The starting design was a nanobody, modelled across the strands and adjoining loops of a DUF3768 domain-containing protein from Pseudomonadota. Every structure and every verdict on binding here came from prediction, not measurement.

Target sequence: MTAARIAELNDAARTSFIGCRVVITKGIAAMDDLDGLYAKVRAFNDFTDRNDPYGEHDLGSVEHEGQTVFWKFDYYDADLLMHSPDASDLAVTCRVLTIMLAEEY

Starting nanobody: QVQLQESGGGLVQAGGSLRLSCAASGSISRTSMLTWYRQAPGKQREWVATMFGNGFTDYASSVEGRFTLSRDNAKNTVYLQMNSLKPEDTAVYYCNLLDGLRDYWGQGTQVTVSS

Folding the sequences together gives this model.
Amino acid sequence: MTAARIAELNDAARTSFIGCRVVITKGIAAMDDLDGLYAKVRAFNDFTDRNDPYGEHDLGSVEHEGQTVFWKFDYYDADLLMHSPDASDLAVTCRVLTIMLAEEY
Amino acid sequence: QVQLQESGGGLVQAGGSLRLSCAASGSISRTSMLTWYRQAPGKQREWVATMFGNGFTDYASSVEGRFTLSRDNAKNTVYLQMNSLKPEDTAVYYCNLLDGLRDYWGQGTQVTVSS
Repeated sequence: MTAARIAELNDAARTSFIGCRVVITKGIAAMDDLDGLYAKVRAFNDFTDRNDPYGEHDLGSVEHEGQTVFWKFDYYDADLLMHSPDASDLAVTCRVLTIMLAEEY
Repeated sequence: QVQLQESGGGLVQAGGSLRLSCAASGSISRTSMLTWYRQAPGKQREWVATMFGNGFTDYASSVEGRFTLSRDNAKNTVYLQMNSLKPEDTAVYYCNLLDGLRDYWGQGTQVTVSS
């Protein structure tokens, strides 16, 4: 039940970029077709037992401009200081969606 | 606060195997990413493989099929099994943990593959 709720909230935030803070890394910001990448992240629905074993829809991988791009959610408390006490509860959670290159770190 | 310690590097002949370990101290979340990078002298750092906190793994094309990530949750350790090693795999291997917006680096472990 909680995993399905988390997936629902993550899908809503990822598809709209509303209800989360979207963070992109320098390598992502430098891509030629950033809007196309955003469209791929927002449209992502390839969740499987292997890449999403907990059913939370909290991360994924896409290929763009010949590079591997990861996206993932992190759940903070409202002050962005600590992990969220309950990722399924919007009132106590700040969602951060990070989009990054695999190569970049 | 998380600290990372790599181990398992060494000298090995081409075609051989090594297993690298990255042990994390401290609490890490399910949404974290642990990534192996490598850097040879005079070259840019190269992505090798990533294990996500939920268990999903992805690999650079240059190592796919030869390198395998695994983990031991009880020891809070991720392993990189490196098989069919080539001289081109010679590098310092680093683990990086991205937990939220904070990243942590290990000090690196040298892997040398002789012909």

Numbering is sequential along each chain and follows no antibody scheme. At the centre of the interface, binder M33, W47, T50, F52 and D58 gathered around target F70. To one side, binder R30, N54 and F56 met the target loop running from R50 to E56. Framework residues Y37, R45 and W105 held the target's terminal Y105, while CDR3 reached toward target Y76. Each variant was built on the best design so far, called the parent, and compared with it.

## Variant 1: R30F/T50L

The predicted interface for R30F/T50L was far worse than the parent's. In CDR1, R30 had formed a salt bridge with target E56 and rested on Y54, while T50 in CDR2 had touched target F70. Phenylalanine could not keep the charge pair, and leucine may have crowded the centre, but the variant had no reliable pose in which to check either explanation.

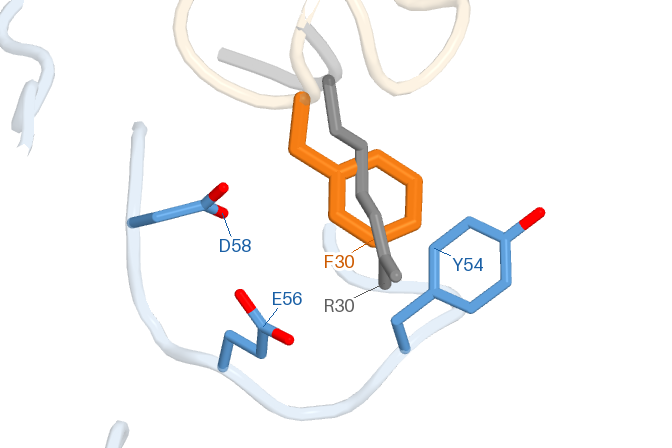
R30F is shown near target Y54, E56 and D58, with the old side chain gray, the new one orange and target residues blue. Here and below, any dashes link polar atoms that lie close in one sampled model; the text counts only contacts that most of the models share.

## Variant 2: T50D/N96L

After T50D/N96L, computed binding fell far below the parent's, and the complex could not be modelled with confidence. Binder T50 had lain against target F70, whereas N96 in CDR3 had only grazed target Y105. Burying a carboxylate beside a phenyl ring was a plausible cost, although the leucine may also have contributed.

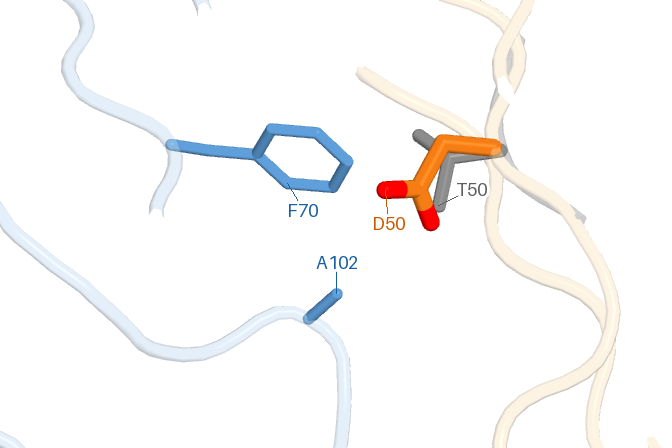
T50D is overlaid on the parent's pose beside target F70 and A102.

## Variant 3: D58W/L98T

Next came D58W/L98T, and predicted affinity worsened sharply. Binder D58 had hydrogen-bonded to target S61 and touched F70, and L98 in CDR3 had leaned on target K72 and M100. One swap replaced a small acceptor with a bulky ring, and the other shortened a nonpolar side chain. No dependable pose emerged, and their effects could not be separated.

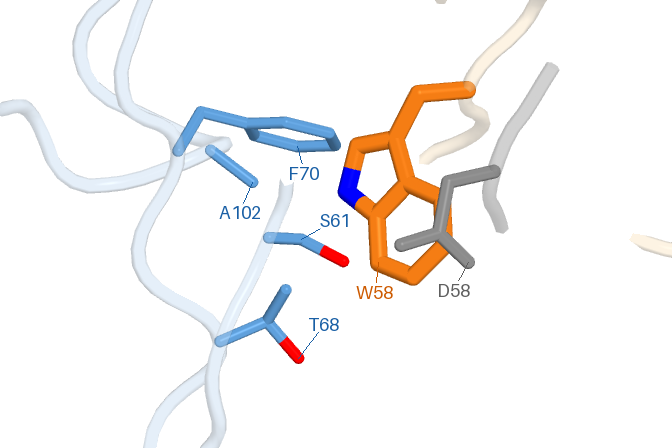
D58W is shown with target S61, T68, F70 and A102.

## Variant 4: N54V

Modelled engagement of the target by N54V waned greatly, leaving the binder's placement uncertain. In CDR2, N54 had hydrogen-bonded to the backbone of target N51 while nestling against P53, Y54 and L59. Valine's side chain cannot make that bond, which suggested that this loop needed a polar partner as well as close packing.

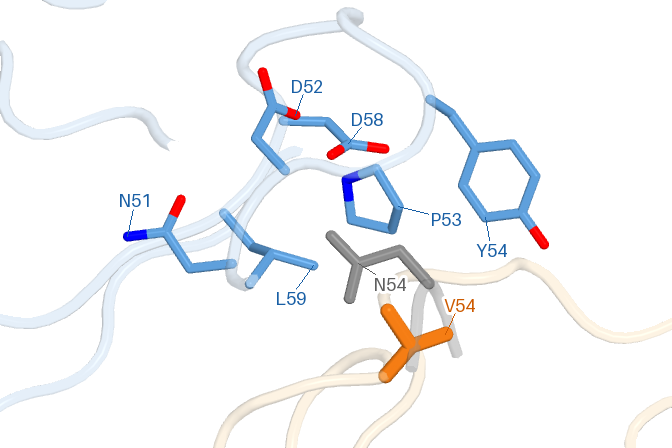
N54V is shown among target N51, P53, Y54 and L59.

## Variant 5: S29L/L101A

For S29L/L101A, the interface was predicted to be much poorer than the parent's, with no trustworthy pose. S29 in CDR1 had merely brushed target H83, and L101 in CDR3 had bonded through its backbone to target Y76. Alanine could in principle keep that bond, so the old contacts did not readily explain the loss.

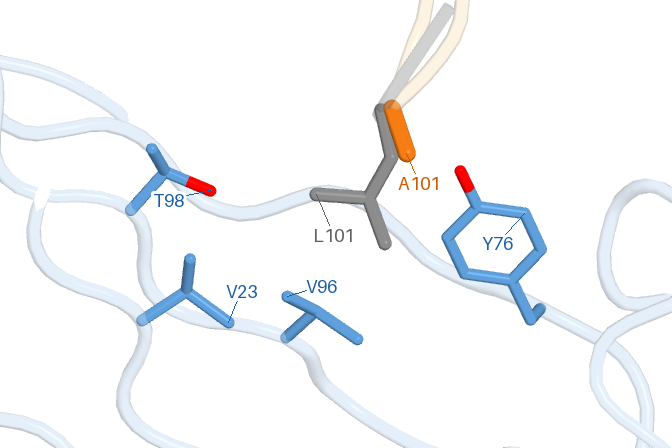
L101A is overlaid on the parent's pose near target V23, Y76, V96 and T98.

## Variant 6: R30K/G100D/D103N

Binding after R30K/G100D/D103N was expected to be far weaker than the parent's. Binder R30 had paired with target E56, G100 had skimmed target K72, D74 and Y76, and binder D103 had rested on target Y105. The new aspartate may have been repelled by target D74, but with three swaps and no settled pose this remained conjecture.

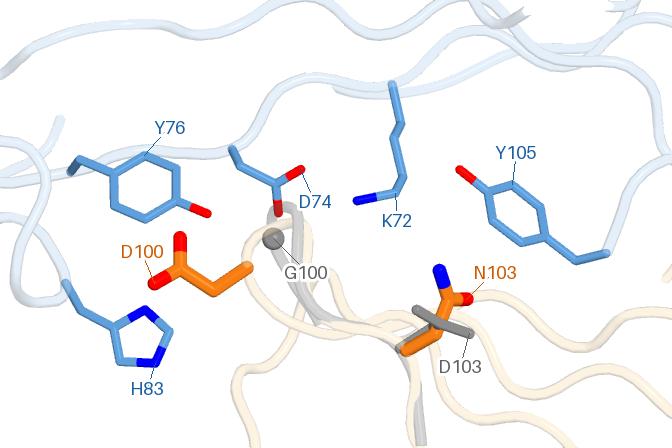
G100D and D103N are overlaid on the parent's pose near target K72, D74, Y76 and Y105.

## Variant 7: F52N/F56Y

With F52N/F56Y in CDR2, computed affinity dropped steeply and no convincing complex formed. Binder F52 had covered target L59 and F70, and binder F56 had lain along target R50 and N51. A small amide was probably a poor cover for the hydrophobic pair, though the added hydroxyl at position 56 could not be ruled out.

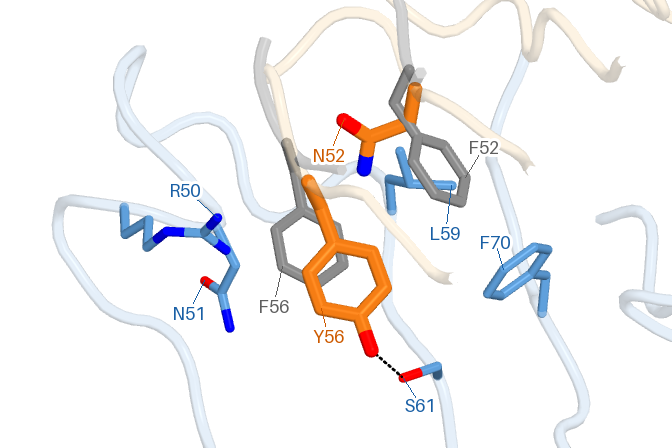
F52N and F56Y are shown with target R50, N51, L59, S61 and F70.

## Variant 8: N54M

The N54M variant was predicted to engage the target far more weakly, and its pose was unresolved. Methionine is flexible and unbranched, yet like valine it could not replace the hydrogen bond to the backbone of target N51. Similar results from two different shapes pointed to the missing amide as the common cause.

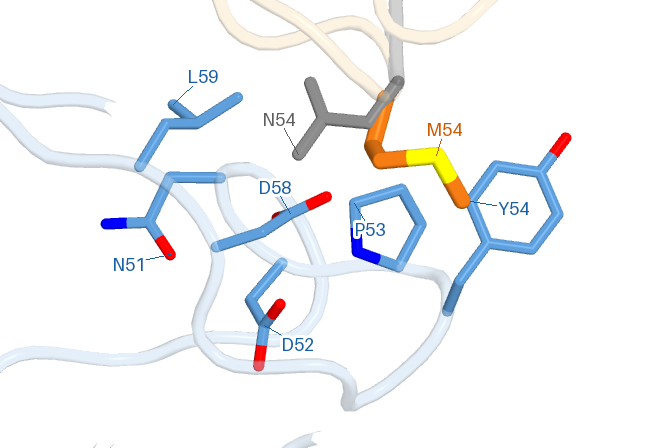
N54M is overlaid on the parent's pose among target N51, P53, Y54 and L59.

## Variant 9: G100M/L101F

The computed interface for G100M/L101F was far better than the parent's, and both swaps were carried forward. Where glycine had made only glancing contact, binder M100 lay against target D74, Y76 and H83. Its backbone also took over the hydrogen bond to Y76 from binder position 101, where the new phenylalanine met target Y76, M82 and H83. Together the larger side chains appeared to cover an aromatic and nonpolar patch that CDR3 had scarcely used.

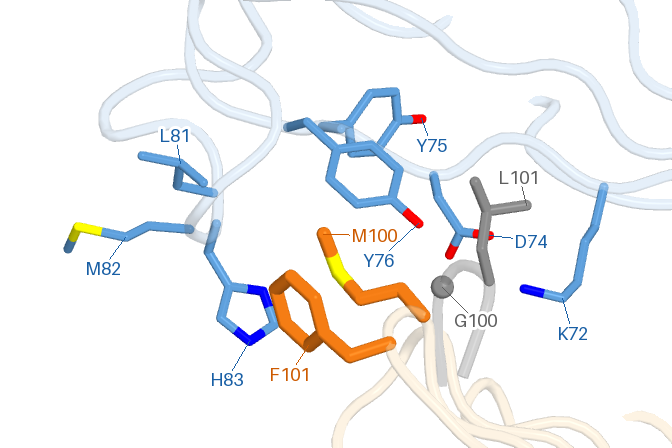
G100M and L101F are shown with target D74, Y76, M82 and H83.

## Variant 10: R102D

Predicted binding after R102D was about level with that of the parent, which was retained. Neither residue at this CDR3 position made steady contact with the target, which probably explained why a charge reversal was tolerated. Binder F101 lost its contact with target H83 at no evident cost.

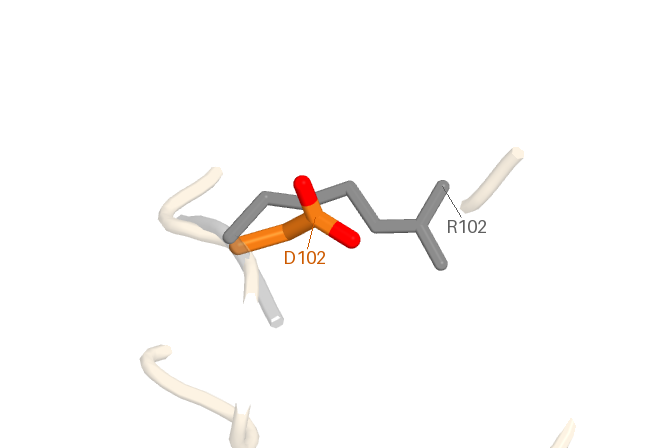
R102D is shown with no target residue close enough to draw.

## Variant 11: F52Y

The single swap F52Y greatly worsened predicted affinity and left no reliable pose. The binder's phenyl ring had sat on target L59 and F70, and tyrosine added only a hydroxyl. The site seemed to lack either the room or a bonding partner for it, and a dislike of polar groups would also fit the variant containing F52N.

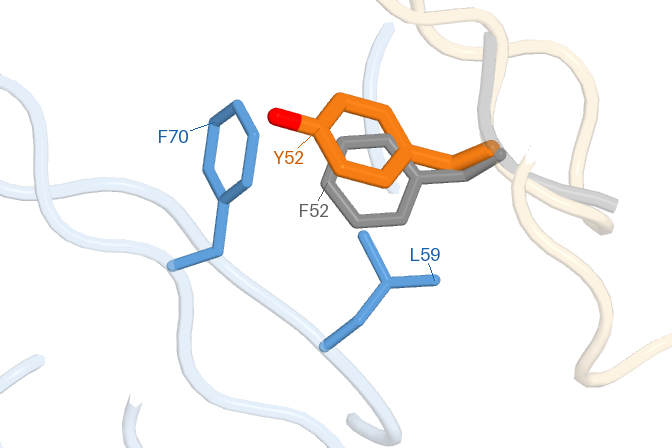
F52Y is overlaid on the parent's pose beside target L59 and F70.

## Variant 12: L34V

With L34V, modelled engagement strengthened, and this variant became the parent. Neither leucine nor valine at this CDR1 position touched the target consistently, so the contacts did not explain the gain. An effect on the nanobody's own packing was one possibility.

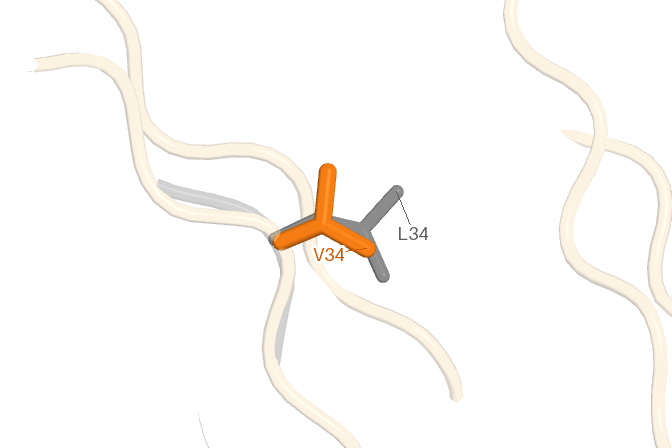
L34V is shown without target residues, none being near enough to draw.

## Variant 13: S29Q/N54K/D58S

The interface predicted for S29Q/N54K/D58S fell far short of the parent's. Binder K54 formed salt bridges with target D52 and D58 but gave up the backbone bond to N51. Binder S58 still touched target F70 without bonding to S61, and binder position 29 had no steady contact before or after. Binder T31, W47 and F56 each lost a contact too. The new charge pairs apparently could not make up for the disturbed fit.

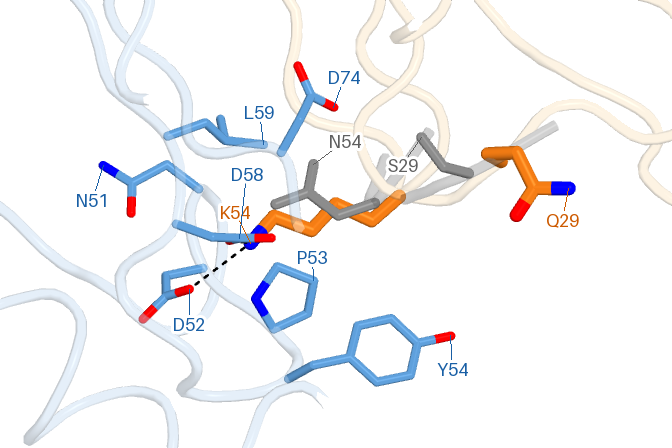
N54K and S29Q are shown with target N51, D52, Y54, D58 and D74.

## Variant 14: G53Y/D58S/L98R

Computed binding after G53Y/D58S/L98R was better than the parent's, and all three swaps were kept. In CDR2, Y53 replaced an unengaged glycine, settling against target Y54, D58 and L59 and hydrogen-bonding to that aspartate. Binder S58 again kept the contact with target F70 but not the S61 bond, and binder position 98 traded target M100 for Y105. Binder R30 and T31 shed some contacts. The tyrosine was an appealing explanation, but no variant isolated it.

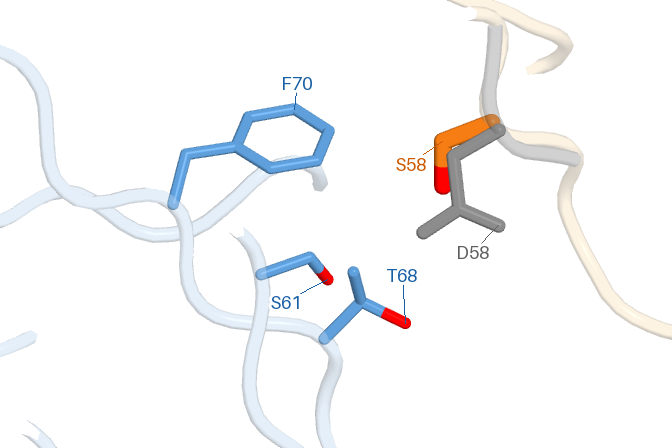
D58S is shown with target S61, T68 and F70.

## Variant 15: N54V/R98M

N54V/R98M followed, and expected affinity declined steeply. Binder M98 lay against target Y105, as arginine had. Binder V54 touched target P53, Y54 and L59 but lacked the bond to N51, and its neighbour Y53 lost both its contact with target Y54 and its bond to target D58. Since N54V alone had been costly, it was the likelier cause here.

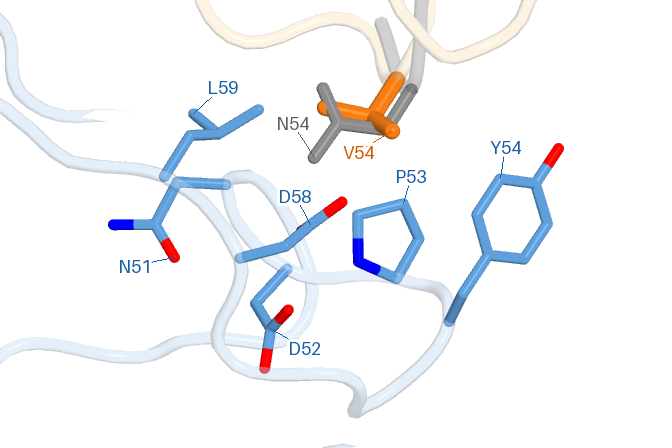
N54V is shown with target N51, P53, Y54, D58 and L59.

## Variant 16: T31A/Y53H/F56N

Predicted engagement by T31A/Y53H/F56N was far weaker than the parent's. In CDR1, A31 lost the backbone hydrogen bond that threonine had made to target K72. Binder H53 still bonded to target D58 but lacked tyrosine's packing, while binder N56 gained a bond to the backbone of target N51 and lost touch with S61. Hydrogen bonds seemed a poor substitute for broad aromatic surfaces, although the alanine may have shared the blame.

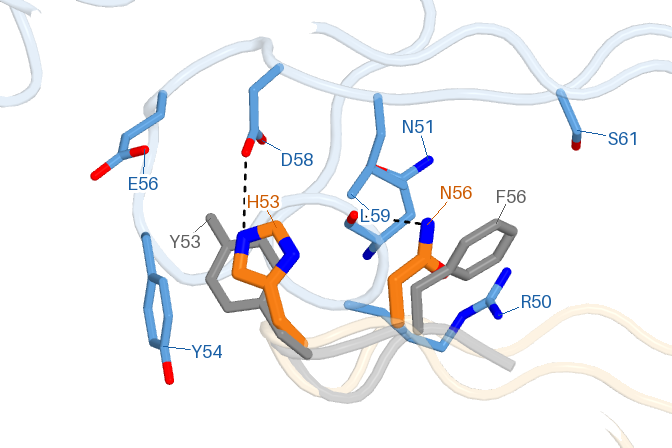
Y53H and F56N are shown with target N51, Y54, D58, L59 and S61.

## Variant 17: Y53G/M100G/D103E

The modelled interface for Y53G/M100G/D103E was worse than the parent's. The returning glycines removed the binder's hold on target Y54, D58 and L59 from position 53, and most of its hold on target D74, Y76 and H83 from position 100. Binder E103 did not keep aspartate's bond to target Y105. Binder F101 gained a backbone bond to target Y76 but left L81, M82 and H83, hinting that the methionine had helped position the ring.

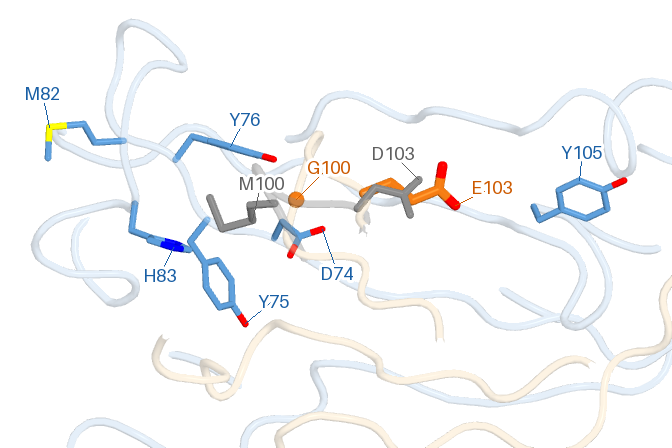
M100G and D103E are shown with target D74, Y76, M82, H83 and Y105.

## What the target favored

The best design was variant 14, which carried L34V/G53Y/D58S/L98R/G100M/L101F. Its interface was modelled with confidence, and its predicted binding was far better than the starting design's.

Final nanobody: QVQLQESGGGLVQAGGSLRLSCAASGSISRTSMVTWYRQAPGKQREWVATMFYNGFTSYASSVEGRFTLSRDNAKNTVYLQMNSLKPEDTAVYYCNLRDMFRDYWGQGTQVTVSS

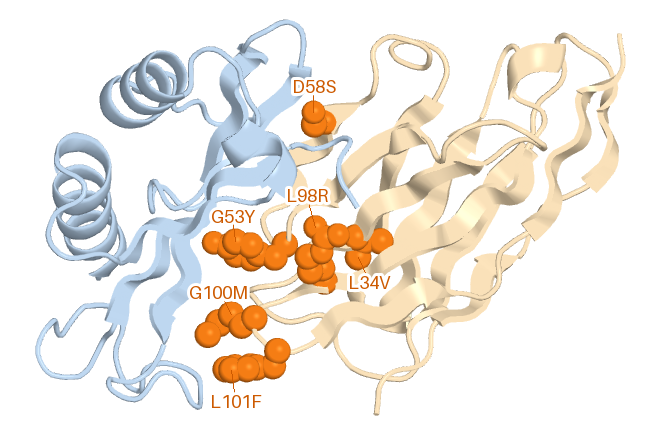
The final complex is shown with the target pale blue, the binder pale orange and the side chains that differ from the start as orange spheres.

The predictions favored a largely nonpolar centre over target L59, F70 and M100, supplied by binder M33, W47, T50 and F52. Beside it, they favored asparagine at binder position 54 to bond with the backbone of target N51, flanked by the aromatic Y53 and F56. In CDR3, they favored large hydrophobic residues, M100 and F101 together, against target Y76, M82 and H83. The best design also kept the salt bridge from binder R30 to target E56, and surrounded target Y105 with binder Y37, R45, R98, D103 and W105.

Binder position 102 tolerated either charge, position 58 could be serine in suitable company, and valine was preferred to leucine at 34. The clearest things to avoid, by these predictions, were a hydroxyl on F52 and the loss of the N54 amide. Less certainly, because the swaps came in groups, the predictions disfavored bulk or charge at binder position 50, an acid at 100, and smaller side chains at 53, 56 and 101.